Fitting a minibinder to integration host factor subunit beta

The surface covered by this binder was largely nonpolar. It ran from the amino-terminal helices of the target, integration host factor subunit beta from a Marinimicrobia bacterium, across strands bearing phenylalanine and proline, to a helix near the carboxyl terminus.

Target sequence: MTKAEIVEGVSQATGLTKVETETVMNGIMSTIISALENERRVELRGFGTFGVKRRDPRKARNPGTGETVFLPERYVPTFKPSALLRKNVNSALME

Starting binder, 63 residues: SNKEEKIKQILATAYIIATKLDEELAEAGDNGDDKKVEETIESIFNLFIATLLKIIEVLKSNS

The two are predicted to dock like this:
Amino acid sequence: MTKAEIVEGVSQATGLTKVETETVMNGIMSTIISALENERRVELRGFGTFGVKRRDPRKARNPGTGETVFLPERYVPTFKPSALLRKNVNSALME
Amino acid sequence: SNKEEKIKQILATAYIIATKLDEELAEAGDNGDDKKVEETIESIFNLFIATLLKIIEVLKSNS
């Protein structure tokens, strides 16, 4: 499903114009990104939570040159699906 | 009910896709690929909205 298809569907469901809908969706995206840049979590109740996880330093290999590079301590974004979402997978498989 | 079963299937599919997107998100962040991070966050949010739209469609149907 493309962004355009999602904007169309939300526009029809809410009665907002496509421009208004896209503006809201872009604002939500910017909010999520900004929160993660500040190590803040964003929870979508019933679906999941955007967060940040710390990674230990490690060595990596540059696939283009073959050189060993050092990856420092870093923070990576994460998305953890909710318990409700996970529970529905099990119920669907068992029913 | 038939609607409840359809919704459960929609959520099960969303869970599988979200799990794969979380892996891509972590890898992009690990590689310092900021563009890919932003694209993957967008994909996860789009998954959330698409899932809601599919559930709304089921609730509006008479089947």

Every structure and binding outcome described here came from computation rather than experiment. The binder met the target with two helices, the first lying along the later strands and carboxyl-terminal helix, the second crossing the central strands and amino-terminal helices. Each round mutated the best binder so far, called the template, and mutations were discarded unless they improved on it.

In round 1, with Ala26→Gly and Leu53→Phe, predicted affinity fell sharply. No reliable complex emerged. In the template, Ala26 on the first helix grazed the target's strands, while Leu53 on the second lay against target Ile6, Gly9 and Val10. Glycine may have loosened its helix, or the phenyl ring may have fitted poorly where leucine had rested.

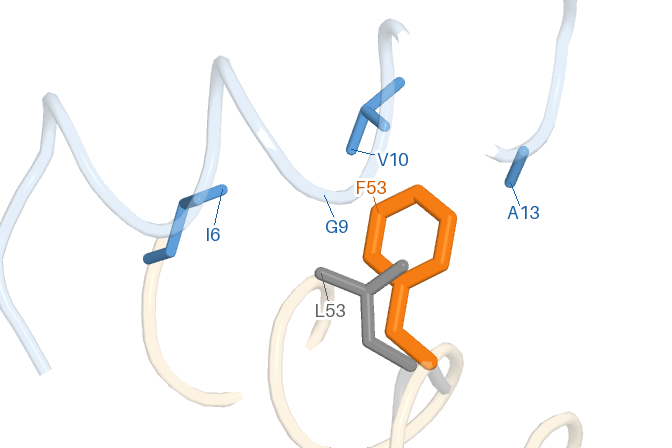
Leu53→Phe overlaid on the template's pose near target Ile6, Gly9, Val10 and Ala13, with the old side chain gray, the new one orange and target residues blue. The close-ups each come from a single predicted structure, whose polar contacts are dashed; a bond that most other predictions lack is treated as absent in the text.

Following Lys8→Arg, Phe48→Val and Leu53→Met in round 2, the binder was expected to bind far less tightly. Lys8 had formed a salt bridge with target Glu95, and Phe48 had covered target Leu44 and Phe47. Arginine preserves the charge, so suspicion fell on the smaller valine and more flexible methionine, although the variant could not be placed with confidence.

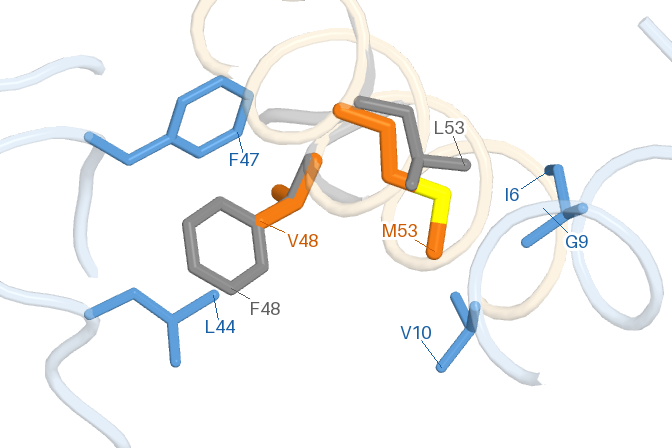
Leu53→Met and Phe48→Val overlaid on the template's pose, with target Ile6, Gly9, Val10, Leu44 and Phe47.

In round 3, Tyr15→Phe, Glu42→Tyr and Asn46→Arg greatly decreased modelled affinity, leaving the binding position uncertain. Tyr15 had nestled among target Pro81, Leu85, Arg86 and Val89, Glu42 had paired with target Lys3, and Asn46 had touched target Ile6. Removing an acid and adding a base near that lysine was plausibly unfavorable, though the lost hydroxyl at binder position 15 may also have mattered.

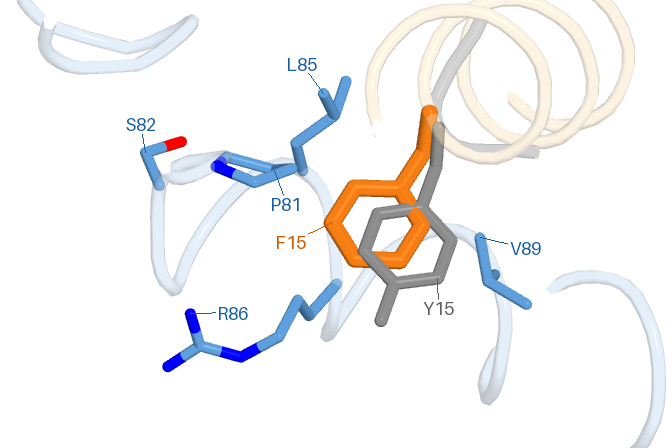
Tyr15→Phe overlaid on the template's pose, with target Pro81, Leu85, Arg86 and Val89.

In the Gly29→Met and Ala50→Met variant of round 4, the computed hold on the target was much weaker. Gly29 had skimmed target Val76 and Pro77, and Ala50 had sat against target Met1 and Ile6. Long side chains may have crowded these close approaches, but there was no dependable structure to check.

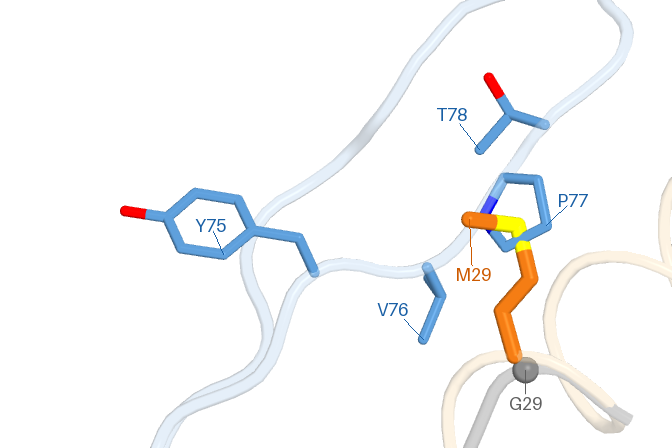
Gly29→Met overlaid on the template's pose, with target Tyr75 through Thr78.

Round 5 brought Glu5→Tyr, Gln9→Thr and Ile44→Tyr, a large predicted impairment with no well-defined complex. Glu5 had been near the like-charged target Glu95, and Gln9 had scarcely reached target Ala92. Ile44, in the second helix, had pressed against target Phe50 and Phe79, making a bulky ring there the likeliest difficulty.

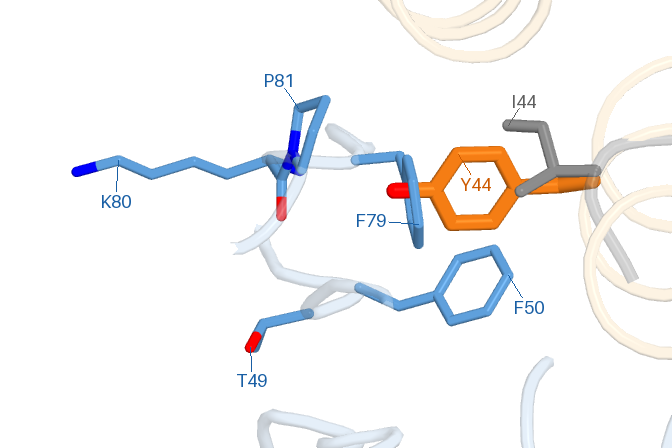
Ile44→Tyr overlaid on the template's pose, with target Thr49, Phe50, Phe79 and Pro81.

The Phe48→Tyr and Leu53→Phe variant of round 6 was severely impaired in predicted binding. Both mutations altered nonpolar contacts of the second helix, and no convincing placement was found. Leu53→Phe was shared with round 1, suggesting that the surface around target Gly9 accommodated a ring poorly, although the mutation was never tested alone.

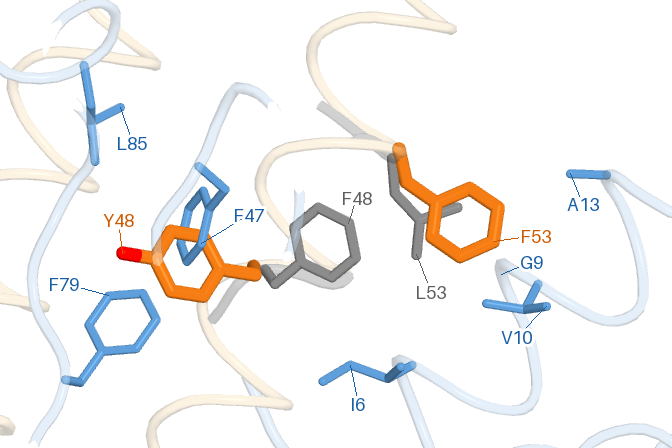
Leu53→Phe and Phe48→Tyr overlaid on the template's pose, with target Ile6, Gly9, Val10 and Phe47.

With Asp22→Ser and Ala26→Leu in round 7, predicted affinity rose, and both mutations entered the template. Serine, like aspartate, touched target Phe79 and hydrogen-bonded to its backbone, perhaps at a lower cost in shedding water. Leu26 lightly brushed target Arg55, Val76 and Pro77, as alanine had, and now Thr78 too. Binder Ala18 shifted from target Phe79 to Pro81. Neither mutation could be credited separately.

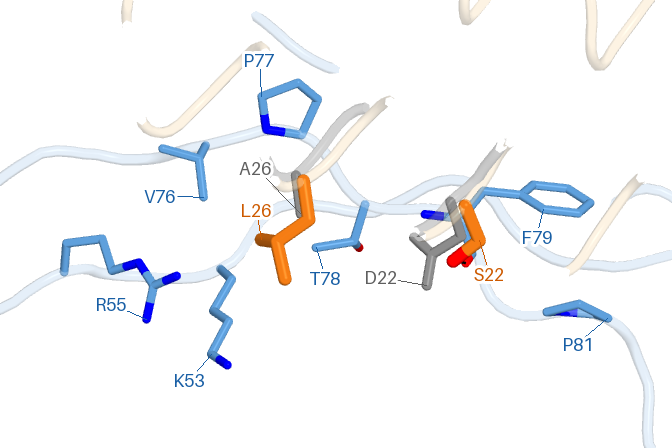
Asp22→Ser and Ala26→Leu, with target Arg55, Val76, Pro77, Thr78 and Phe79.

Following Glu4→Tyr, Ala18→Ile and Leu25→Val in round 8, much looser binding was expected. Position 4 made no lasting contact either way, and Val25 still met target Pro77 and Thr78. Ile18 reached target Phe47 and Phe79 as well as Pro81. The contacts did not explain the loss, and touching more of the target evidently did not guarantee a better fit.

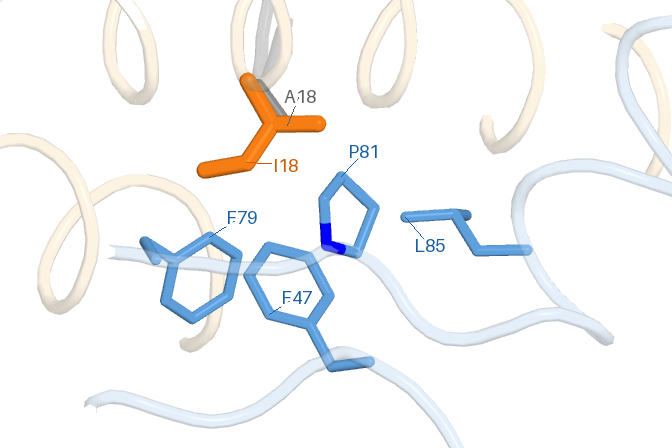
Ala18→Ile, with target Phe47, Phe79, Pro81 and Leu85.

In round 9, Leu26→Lys, Glu38→Leu and Glu42→Met steeply decreased computed affinity. Leu38 retained the contact with target Ile33, but Lys26 put a positive charge beside target Arg55, and Met42 gave up the salt bridge to target Lys3. Repulsion at one site and lost attraction at another probably both contributed.

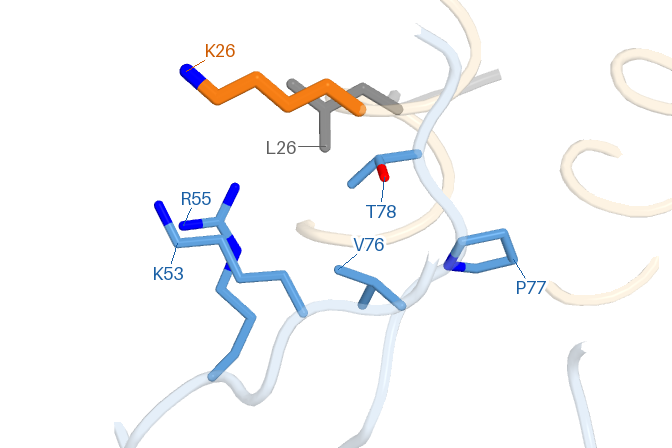
Leu26→Lys, with target Lys53, Arg55, Val76, Pro77 and Thr78.

In the Phe48→Tyr and Thr51→Leu variant of round 10, the modelled hold was essentially unchanged. Tyrosine covered target Leu44 and Phe47 as phenylalanine had, and Leu51 settled onto that same Phe47, which threonine had only grazed. Losses elsewhere, including the contact of binder Phe45 with target Ile32, may have offset the gain.

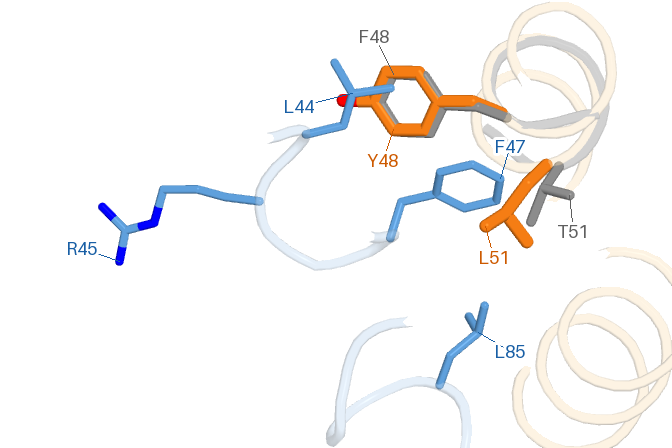
Phe48→Tyr and Thr51→Leu, with target Leu44, Arg45, Phe47 and Leu85.

Round 11 combined Glu4→Arg, Phe45→Tyr and Leu53→Val, for a large predicted impairment. Position 4 stayed off the interface. Tyr45 kept target Ile28, Met29 and Ile32 as neighbors but brought a hydroxyl into their oily surroundings. The shorter Val53 left target Ile6 and Gly9 for Met1. Either change could have been costly.

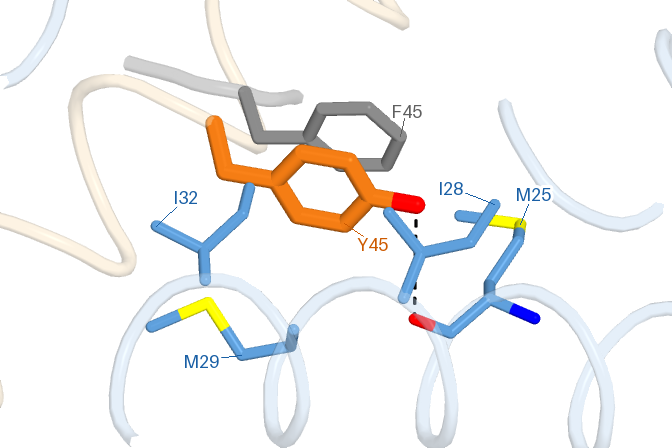
Phe45→Tyr, with target Met25, Ile28, Met29 and Ile32.

The Phe45→Leu and Phe48→Tyr variant of round 12 was about unchanged in computed binding, so the template stood. Leu45 still lay on target Ile28, Met29 and Ile32, and Tyr48 on target Leu44 and Phe47. Binder position 45 therefore seemed to need nonpolar bulk more than an aromatic ring.

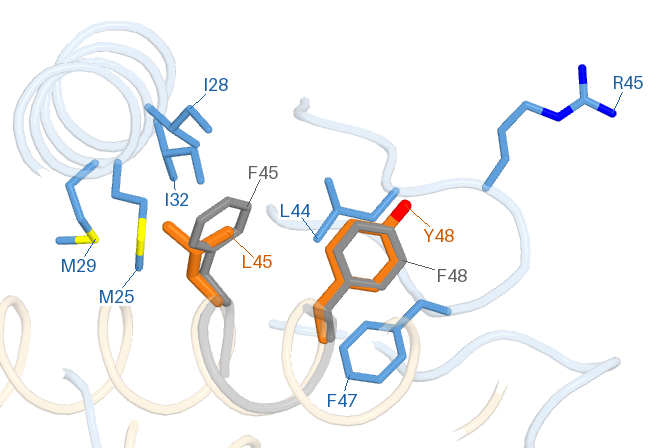
Phe45→Leu and Phe48→Tyr, with target Ile28, Met29, Ile32, Leu44 and Phe47.

With Leu11→Val and Glu42→Asn in round 13, predicted affinity fell. Leu11 had spanned Leu85 and Asn88 on the target's carboxyl-terminal helix, whereas valine reached only the former. Asn42 still touched target Met29 but lost the salt bridge to target Lys3, again suggesting that the negative charge was useful.

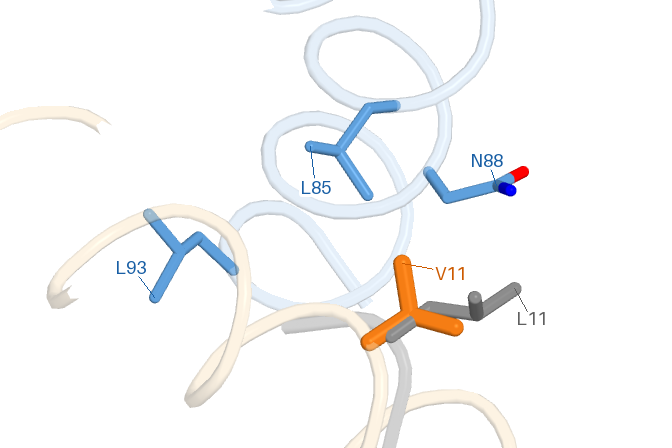
Leu11→Val, with target Leu85, Asn88 and Leu93.

Following Val37→Leu and Ala50→Lys in round 14, the binder was expected to bind less tightly. Leu37 preserved the contact with target Pro77, while Lys50 kept target Met1 but lost Ile6. Together with the methionine of round 4, this hinted that long side chains did not suit binder position 50.

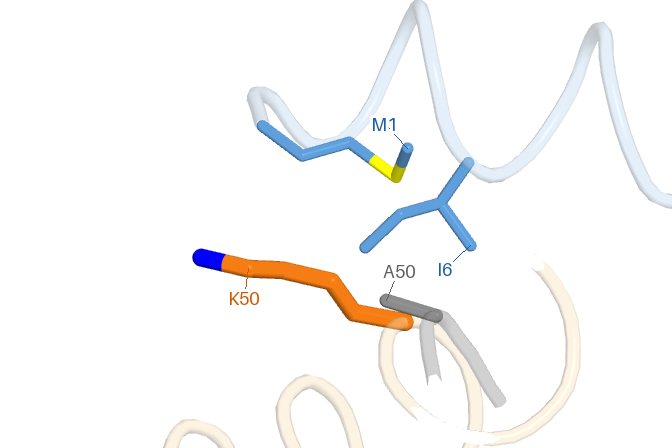
Ala50→Lys, with target Met1 and Ile6.

In round 15, Ile44→Phe and Asn46→His greatly reduced modelled affinity, and the binder had no trustworthy placement. As in round 5, a ring replaced the isoleucine lying against target Phe50 and Phe79. This ring had no hydroxyl, which pointed to size or shape, although histidine beside target Ile6 could have shared the blame.

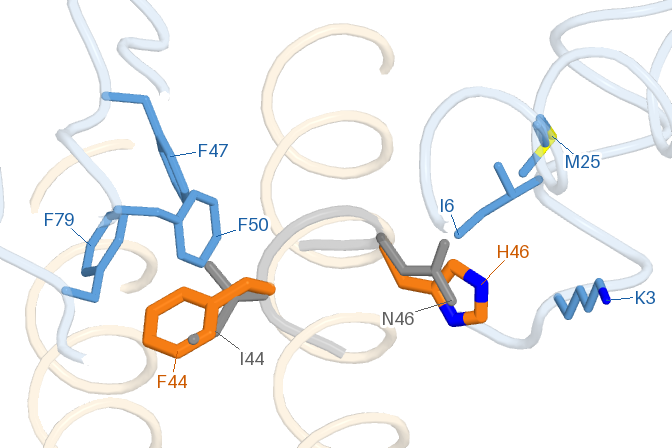
Ile44→Phe and Asn46→His, with target Lys3, Ile6, Phe50 and Phe79.

In the Leu11→His and Phe48→Tyr variant of round 16, the predicted hold was stronger, and both mutations were carried forward. His11 kept leucine's contacts with target Leu85 and Asn88, added target Leu84, and hydrogen-bonded to that asparagine. Binder Ala14 also came against target Leu85. Tyr48 retained its partners and had appeared in two neutral variants, so histidine, whose ring can both pack and hydrogen-bond, seemed the likelier contributor, though it was not tested alone.

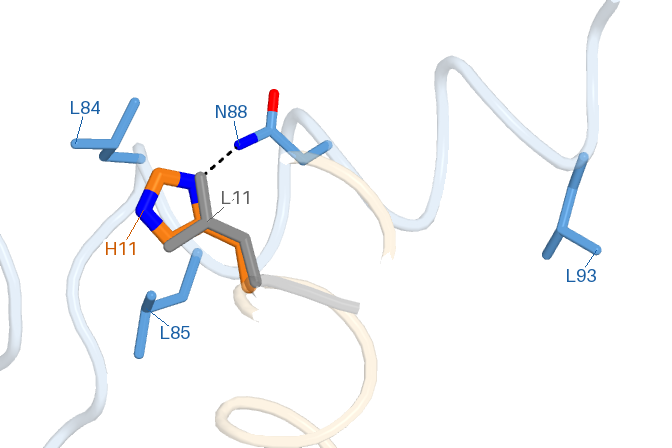
Leu11→His, with target Leu84, Leu85, Asn88 and Leu93.

Round 17 brought Glu5→Arg, Asn46→Leu and Ile49→Leu, a predicted improvement that became the template. Position 5 had no persistent contact before or after. Both leucines kept target Ile6, with Leu46 extending to target Lys3 and Leu49 to target Met25, while binder Ala50 lost target Met1. Broader nonpolar coverage, perhaps including the lysine's hydrocarbon stem, may have accounted for the joint gain.

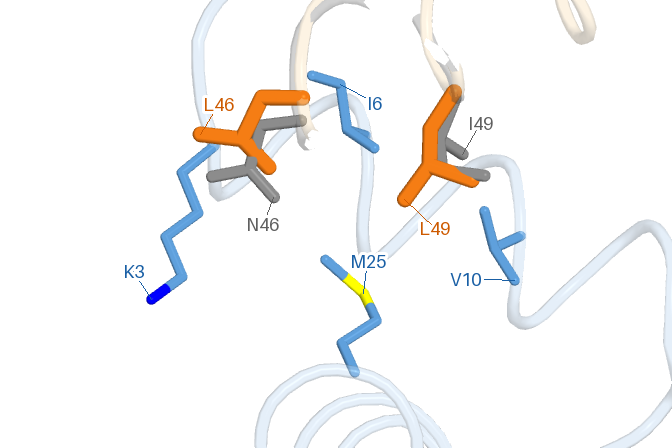
Asn46→Leu and Ile49→Leu, with target Lys3, Ile6, Val10 and Met25.

With Ser22→His and Ile44→Tyr in round 18, computed affinity dropped steeply, and no credible complex remained. Ser22 and Ile44 had converged on target Phe79 from separate helices, the serine bonding to its backbone. Enlarging both probably overfilled this region, in keeping with the earlier rings at binder position 44.

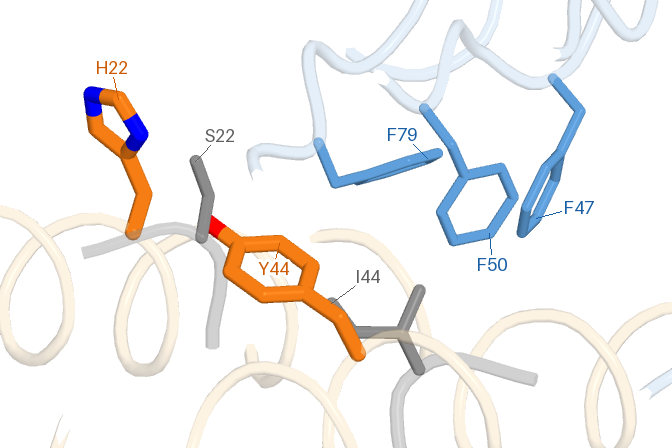
Ile44→Tyr and Ser22→His, with target Phe47, Phe50 and Phe79.

Following Tyr15→Glu and Leu53→Ala in round 19, far weaker binding was expected. Glu15 remained against target Leu85, Arg86 and Val89 but lost Pro81, and binder His11, Ala14 and Ala18 also shed contacts. Ala53 no longer reached target Ile6, Gly9 or Val10. Both helices thus appeared to lose useful packing.

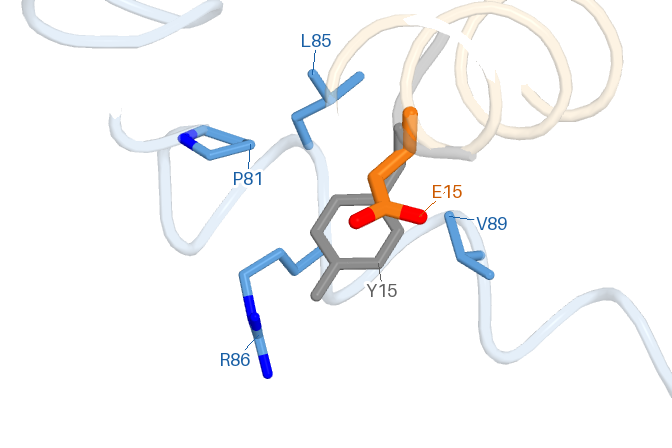
Tyr15→Glu, with target Pro81, Leu85, Arg86 and Val89.

The best design was that of round 17, carrying Glu5→Arg, Leu11→His, Asp22→Ser, Ala26→Leu, Asn46→Leu, Phe48→Tyr and Ile49→Leu. It was predicted to bind far better than the starting binder, through a confidently modelled interface.

Final sequence: SNKERKIKQIHATAYIIATKLSEELLEAGDNGDDKKVEETIESIFLLYLATLLKIIEVLKSNS

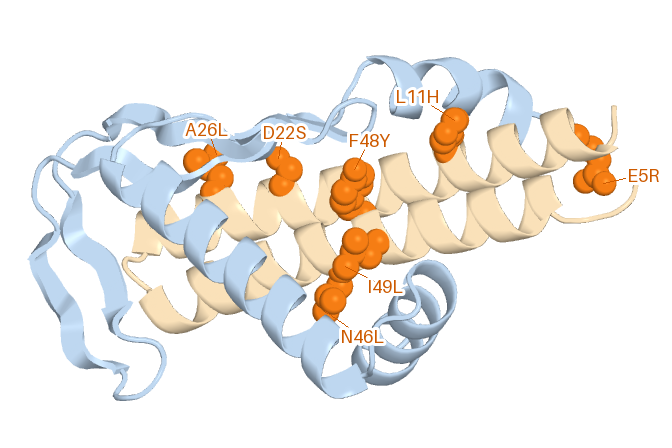
The final complex, with the target pale blue, the binder pale orange and side chains that differ from the start as orange spheres.

On the binder's first helix, the predictions favored histidine at 11 and tyrosine at 15 against the target's carboxyl-terminal helix, although His11 no longer showed its hydrogen bond in the final model. They also favored a small hydrogen-bonding residue at 22 for the backbone of target Phe79, and leucines at 25 and 26 along the strands. Binder Asp30, never varied, formed salt bridges with target Arg55 and Arg74.

On the second helix, they favored an acid at 42 facing target Lys3, within a closely fitted nonpolar face: isoleucine at 44, phenylalanine or leucine at 45, phenylalanine or tyrosine at 48, alanine at 50, and leucines at 46, 49 and 53. Because mutations always came in groups, these preferences remained inferences. The binder changes that the predictions most discouraged were a ring at 44, any tested replacement of Tyr15 or Leu53, a long side chain at 50, loss of the charge at 42, and a positive charge at 26 beside target Arg55.